Nanobody mutations against a HemN C-terminal domain-containing protein

Target, a HemN C-terminal domain-containing protein from Chloroflexota: MNEKIGPELQLSETVILGLRLSEGIEAVEIQRRFGIDLLRQYRQQVAEAVSLGLLECAGSRIRLTRKGRLLGNEVFWRFLPE

Starting nanobody: DVQLVESGGGLVNPGGSLRLSCAASGRTSSINIMGWFRQAPGKEREFVVAILVSGFTLDAVSLEGRFTISRDNAKNTVYLQINSLRPEDTAVYYCASSLSRRYRRTPLADFYQYWGQGTLVTVSS

Modelled complex:
Amino acid sequence: MNEKIGPELQLSETVILGLRLSEGIEAVEIQRRFGIDLLRQYRQQVAEAVSLGLLECAGSRIRLTRKGRLLGNEVFWRFLPE
Amino acid sequence: DVQLVESGGGLVNPGGSLRLSCAASGRTSSINIMGWFRQAPGKEREFVVAILVSGFTLDAVSLEGRFTISRDNAKNTVYLQINSLRPEDTAVYYCASSLSRRYRRTPLADFYQYWGQGTLVTVSS
Repeated sequence: MNEKIGPELQLSETVILGLRLSEGIEAVEIQRRFGIDLLRQYRQQVAEAVSLGLLECAGSRIRLTRKGRLLGNEVFWRFLPE
Repeated sequence: DVQLVESGGGLVNPGGSLRLSCAASGRTSSINIMGWFRQAPGKEREFVVAILVSGFTLDAVSLEGRFTISRDNAKNTVYLQINSLRPEDTAVYYCASSLSRRYRRTPLADFYQYWGQGTLVTVSS
């Protein structure tokens, strides 16, 4: 397989792996590591997942709800590159 | 100019397990996604599971985690582990590869350029 992973996929996977952790992912840390405002980049995806009860936001931190952990892939595919 | 060869299909009892293999040859360094699809008699081909270039995997939610993909890059081979087999899992299983980087389209069969001939899995009733 191709051994080079592009930056768009790297960002997506970092977000997904972070959401699998109980503490979730901190948007400030993504800005520091990637130079990207996570909550702006994925604004629609985050808003939709929050409206479905799958994610929650506390300031700049996002994490899966209990429902989101049960339905993990319903959240994760939204962050893959188009 | 990618060739895919599946193996490992056969007859199994309900509740059993089976491991399928898919060996890739040719322009394997251009492959970004490898996946498994299946087609039951009289049904459309459906997505089962895939592995991305990074090692990240995506599976069909309807299959309840019973299907796991893994890979051996040294052999250019991916494996499909099928557990807790049910009669409705009876199908021809196809390996497919995509050279595309549009990873959100991973579950879509039309996005795969190269396909194997398939291997039949029959689960007795």

The site includes the target's N-terminal loop (M1 to I5), helical residues from L9 to R20 and L71 to R78, and the tail (L80 to E82). The binder's CDR1 lies along the N-terminus, CDR2 reaches the helices, and CDR3 meets the tail. Numbering is sequential along each chain, not an antibody scheme. All structures and outcomes here are model predictions, not experimental results. Each round mutates the working design, the best binder so far, and is compared with it.

Q: True or false: V53R with S54G weakens predicted binding?

A: True. In CDR2, V53 packs against target N2 and E3, while S54 touches target I5 and hydrogen-bonds to E13. The variant has no reliable pose, so neither mutation can be singled out.

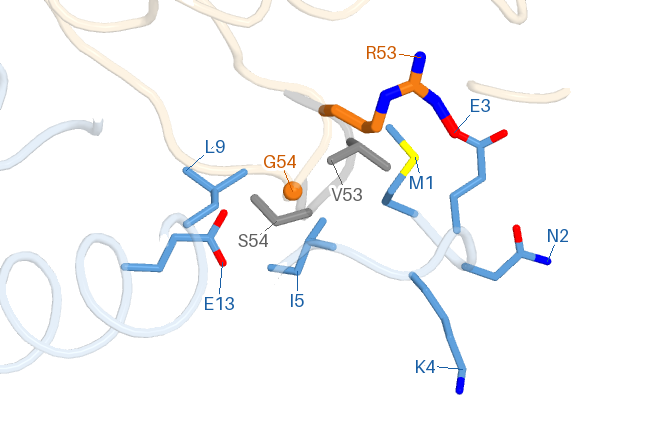
V53R and S54G near target N2, E3, I5 and E13, with old side chains gray, new ones orange and target residues blue. Throughout, dashed lines are the polar contacts of just the one model drawn; only those that persist from model to model count as bonds in the text.

Q: Is T106H a predicted improvement?

A: Yes, and it is carried forward. In CDR3, T106 makes no lasting contact, whereas the larger histidine grazes target W77 and L80. Binder L58 also gains packing on target L80, though S54 leaves target I5. The ring may help fill the edge of this hydrophobic patch.

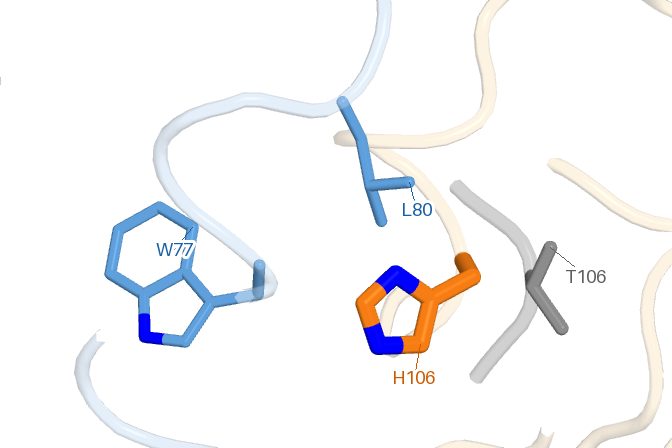
T106H beside target W77 and L80.

Q: Is R104K likely to harm binding?

A: Yes, it is predicted to be harmful. Lysine keeps this CDR3 residue's packing on target W77, L80 and E82 and its hydrogen bond to the R78 backbone. It loses the backbone bonds to L80 and P81 and the salt bridge to E82. Positive charge alone seems insufficient to hold the tail.

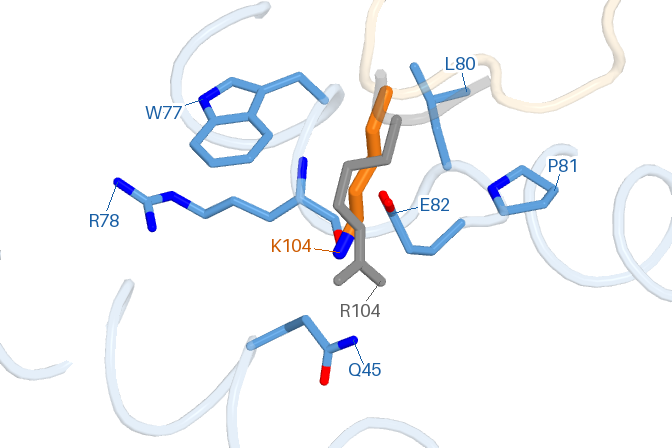
R104K among target W77, R78, L80, P81 and E82.

Q: Does R102T improve, impair or maintain binding?

A: It likely impairs it. In CDR3, R102 rests on target E82 and hydrogen-bonds to its backbone. Threonine keeps the packing but not the bond, perhaps for lack of reach.

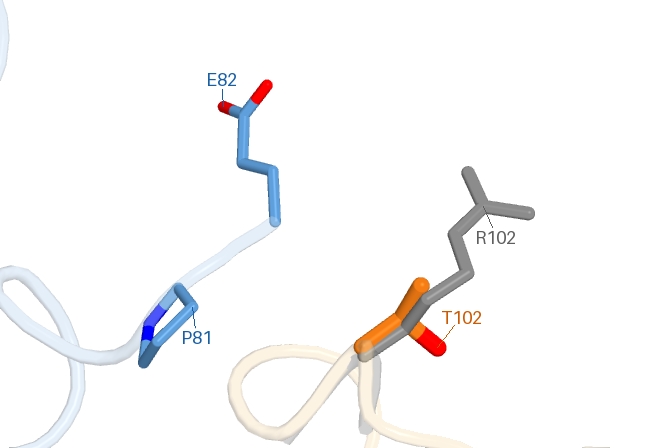
R102T near target P81 and E82.

Q: What is the effect of N32I with S54P?

A: Very unfavourable: predicted binding suffers badly. N32, in CDR1, hydrogen-bonds to target N2, and S54 to target E13. Neither new side chain can make such a bond, and proline also lacks a backbone NH. No dependable pose emerges to separate the two effects.

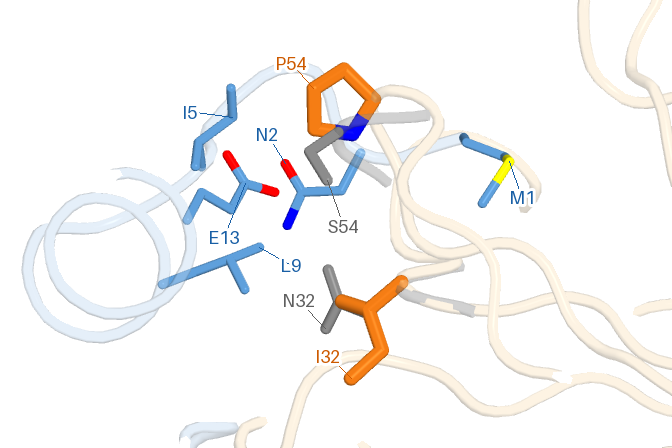
S54P and N32I, overlaid on the earlier design's pose, near target N2 and E13.

Q: Does N32T with D59M damage binding?

A: It does; modelled binding suffers. T32 loses the bond to target N2, and binder T28, S29 and I31 lose their backbone bonds to M1 and N2. In CDR2, M59 still bonds to target N73, through backbone. New packing by binder L52 on L9 and S54 on I5 does not compensate. The losses cluster in CDR1, which suggests N32T is responsible without proving it.

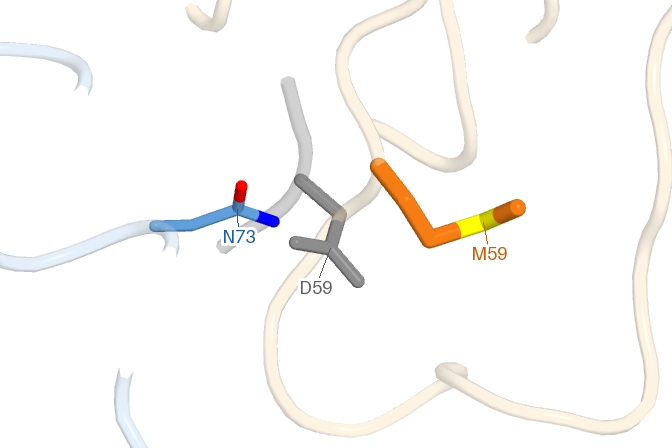
D59M beside target N73.

Q: True or false: S54G with F56I weakens predicted binding?

A: False, it strengthens it, and both join the working design. G54 keeps a bond to target E13, now through backbone. F56 only brushes target E13 and R20, whereas I56 packs on E13, I16 and L17, so a branched aliphatic side chain may fit this helix better than a flat ring.

Binder T57 gains a backbone bond to R20, framework V61 packs on L71, and H106 bonds to N73. CDR3 meanwhile loses R102's packing on E82 and the backbone bonds of Y103 and R104 to P81. The credit belongs to the pair.

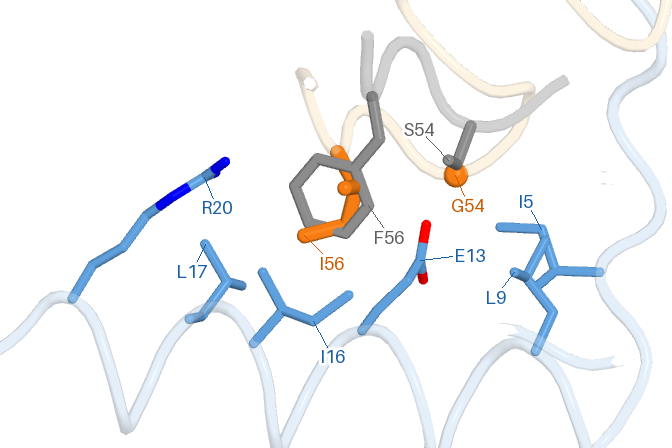
F56I and S54G beside target E13, I16, L17 and R20.

Q: Is N32V with T57V a predicted improvement?

A: No, it is a large step backward, with no trustworthy pose. Valine cannot reproduce N32's side-chain bond to target N2. T57, in CDR2, bonds to target R20 through backbone, which valine could in principle retain, so its part is unclear.

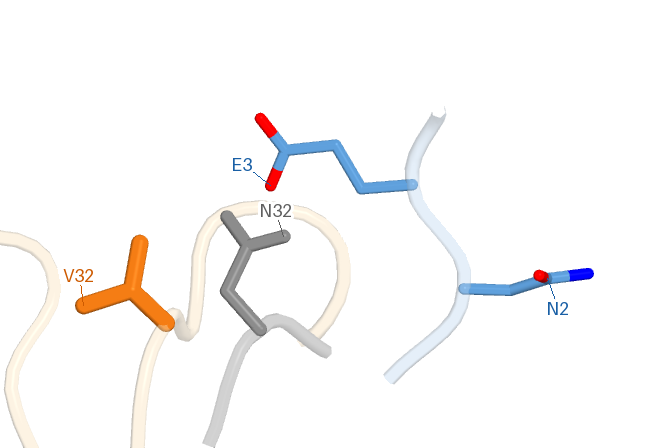
N32V near target N2 and E3.

Q: Is G54F likely to harm binding?

A: Yes, severely in the prediction, and the pose becomes uncertain. G54's backbone sits close enough to bond to target E13, so there is probably no room for a ring.

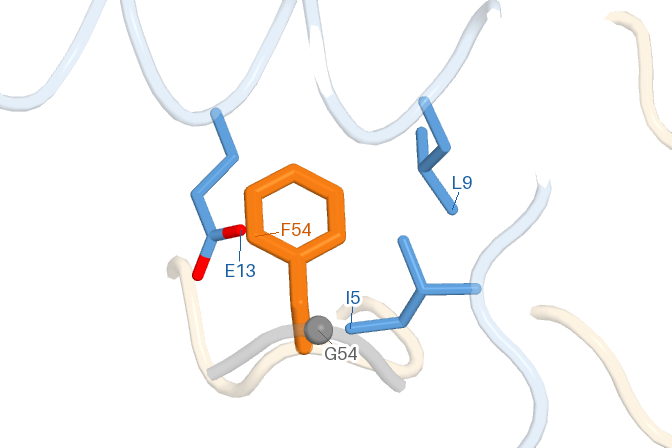
G54F near target I5, L9 and E13.

Q: Does Y103K improve, impair or maintain binding?

A: It likely impairs it greatly, leaving no credible pose. In CDR3, Y103 packs against target L9, L80 and P81. A flexible, charged lysine is presumably a poor substitute for an aromatic ring on this nonpolar patch.

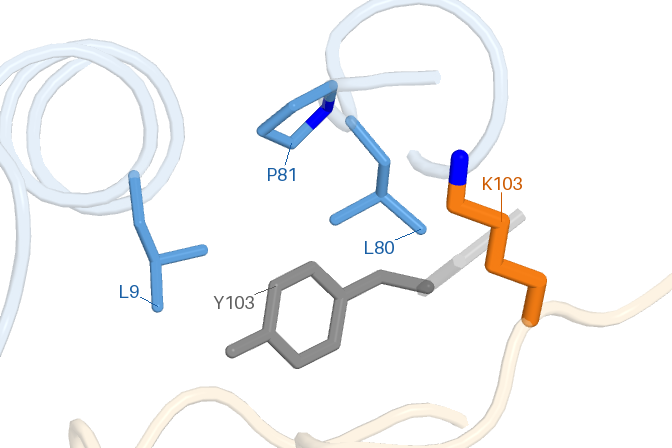
Y103K, overlaid on the earlier design's pose, beside target L9, L80 and P81.

Q: What is the effect of D59N with R104Q?

A: Favourable: predicted binding improves, and both are kept. N59 makes the same backbone bond to target N73 as D59. Q104 retains the packing on target W77, L80 and E82 and the bond to L80's backbone, giving up the bond to R78 but restoring the one to P81. Binder Y103 also regains its P81 bond, and R102 its packing on E82.

Bonding to the tail's backbone thus appears to matter more than charge at 104, consistent with the lysine result, although neither mutation is tested alone.

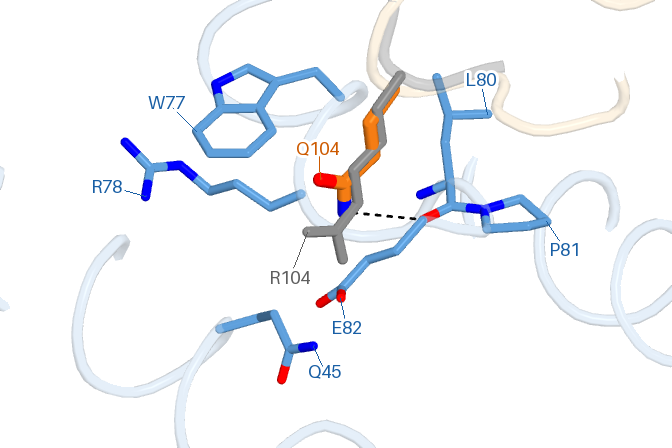
R104Q among target W77, R78, L80, P81 and E82.

Q: Does G54Y damage binding?

A: It does; predicted binding falls sharply and no pose is convincing. Like phenylalanine, tyrosine probably crowds the spot where glycine's backbone meets target E13.

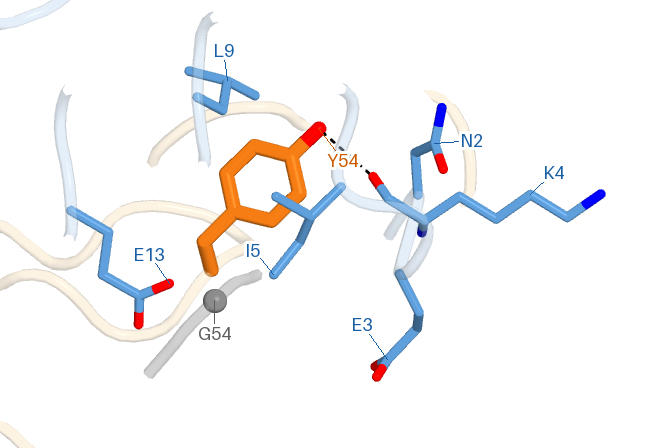
G54Y near target I5, L9 and E13.

Q: True or false: I51Y weakens predicted binding?

A: True, and by a lot. In CDR2, I51 only skims target M1. Tyrosine packs against it, and binder V53 gains contact with E3, but G54 loses its bond to E13 and I56 leaves I16 and L17. The added bulk seems to shift CDR2 away from the helix.

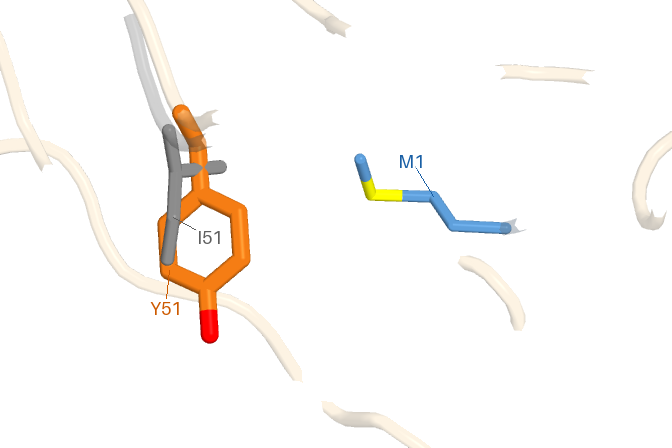
I51Y beside target M1.

Q: Is I31V with G54S a predicted improvement?

A: No, it is far worse, with no settled pose. In CDR1, I31 packs on target M1 and pairs backbones with N2; valine offers less packing surface. Serine served at 54 earlier but may not suit the loop now that it carries I56. Either mutation could be responsible.

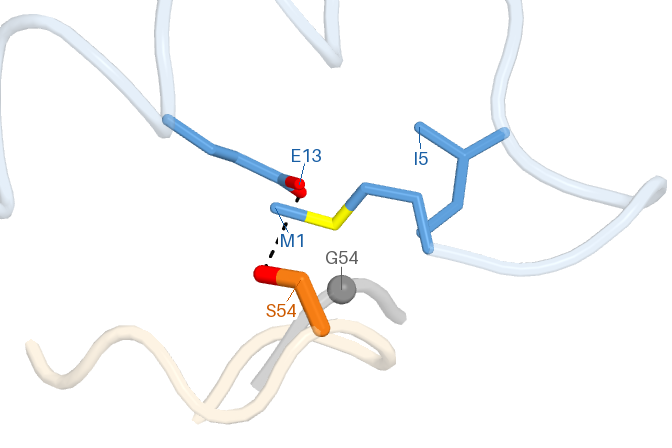
G54S near target M1, I5 and E13.

Q: Is V53A with R101E likely to harm binding?

A: Yes, it is expected to be very harmful. Alanine trims the side chain that packs on target N2. R101, in CDR3, only grazes target N2 and P81, but glutamate reverses its charge near an acidic part of the target. Without a reliable pose, both explanations remain tentative.

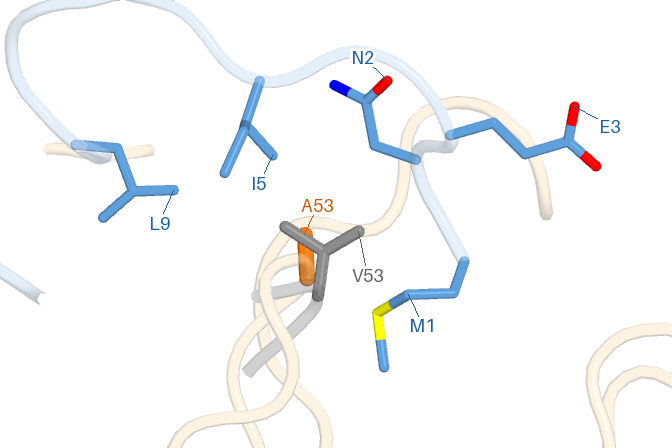
V53A near target N2, E3 and I5.

Q: Does S30A with N32K improve, impair or maintain binding?

A: It likely impairs it heavily. In CDR1, S30's faint contact with target N2 and N32's hydrogen bond to it both vanish. Binder T28 and I31 lose their backbone bonds to M1 and N2, and L58 leaves target F76. As with N32T, this suggests that asparagine steadies the pairing with the N-terminus.

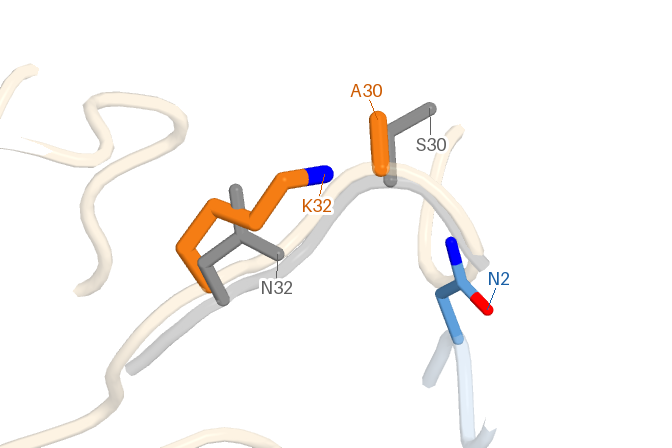
N32K and S30A beside target N2.

Q: What is the effect of R101Y with R102N?

A: Unfavourable: computed binding declines. Y101 brushes target N2 and P81 just as arginine does. N102 only grazes P81 and E82 instead of packing on E82, and binder L58 loses contact with target F76. Shorter reach at 102 or lost positive charge may contribute.

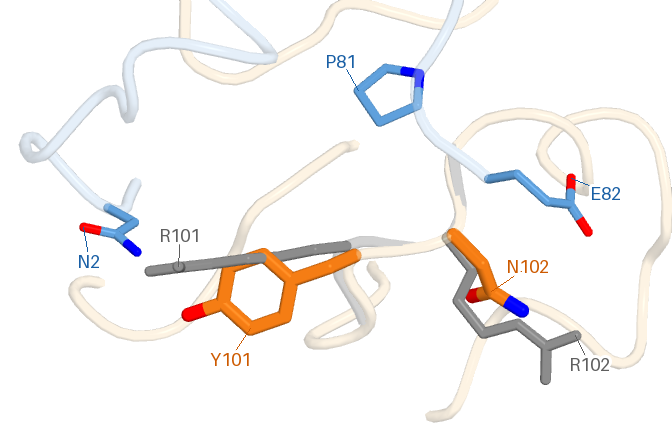
R102N and R101Y near target N2, P81 and E82.

The best design carries T106H, S54G, F56I, D59N and R104Q. It is predicted to bind far better than the start, with a confidently modelled interface.

Final nanobody: DVQLVESGGGLVNPGGSLRLSCAASGRTSSINIMGWFRQAPGKEREFVVAILVGGITLNAVSLEGRFTISRDNAKNTVYLQINSLRPEDTAVYYCASSLSRRYQRHPLADFYQYWGQGTLVTVSS

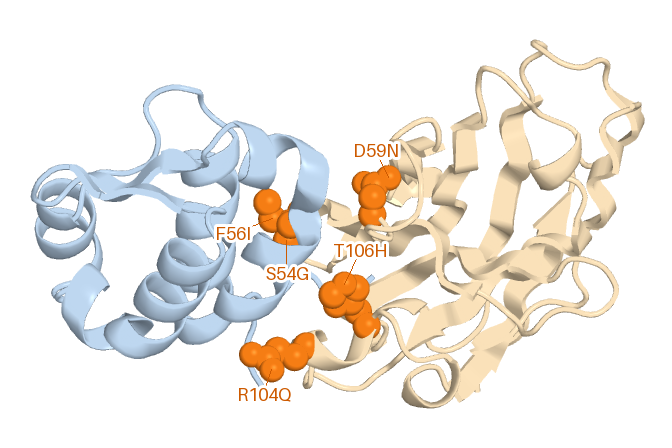
The final complex, with the target pale blue, the binder pale orange and side chains that differ from the start as orange spheres.

Q: What does this target want from a binder?

A: At the target's N-terminus, the predictions favor backbone pairing through binder T28, S29 and I31, hydrophobic packing on M1, and valine at 53 and asparagine at 32 against N2. Every replacement of N32 fares worse, though each comes with a second mutation.

Along the helices, they favor glycine at 54 together with isoleucine at 56, facing target E13, I16 and L17. Binder L58 and V61 add nonpolar packing, while T57, N59 and H106 bond to target R20 or N73.

At the tail, they favor a long arginine at 102, an aromatic tyrosine at 103, and a residue at 104 that bonds to the target's backbone, as glutamine does alongside N59. They argue against aromatic bulk at 51 or 54, shorter side chains at 102, and lysine at 103 or 104.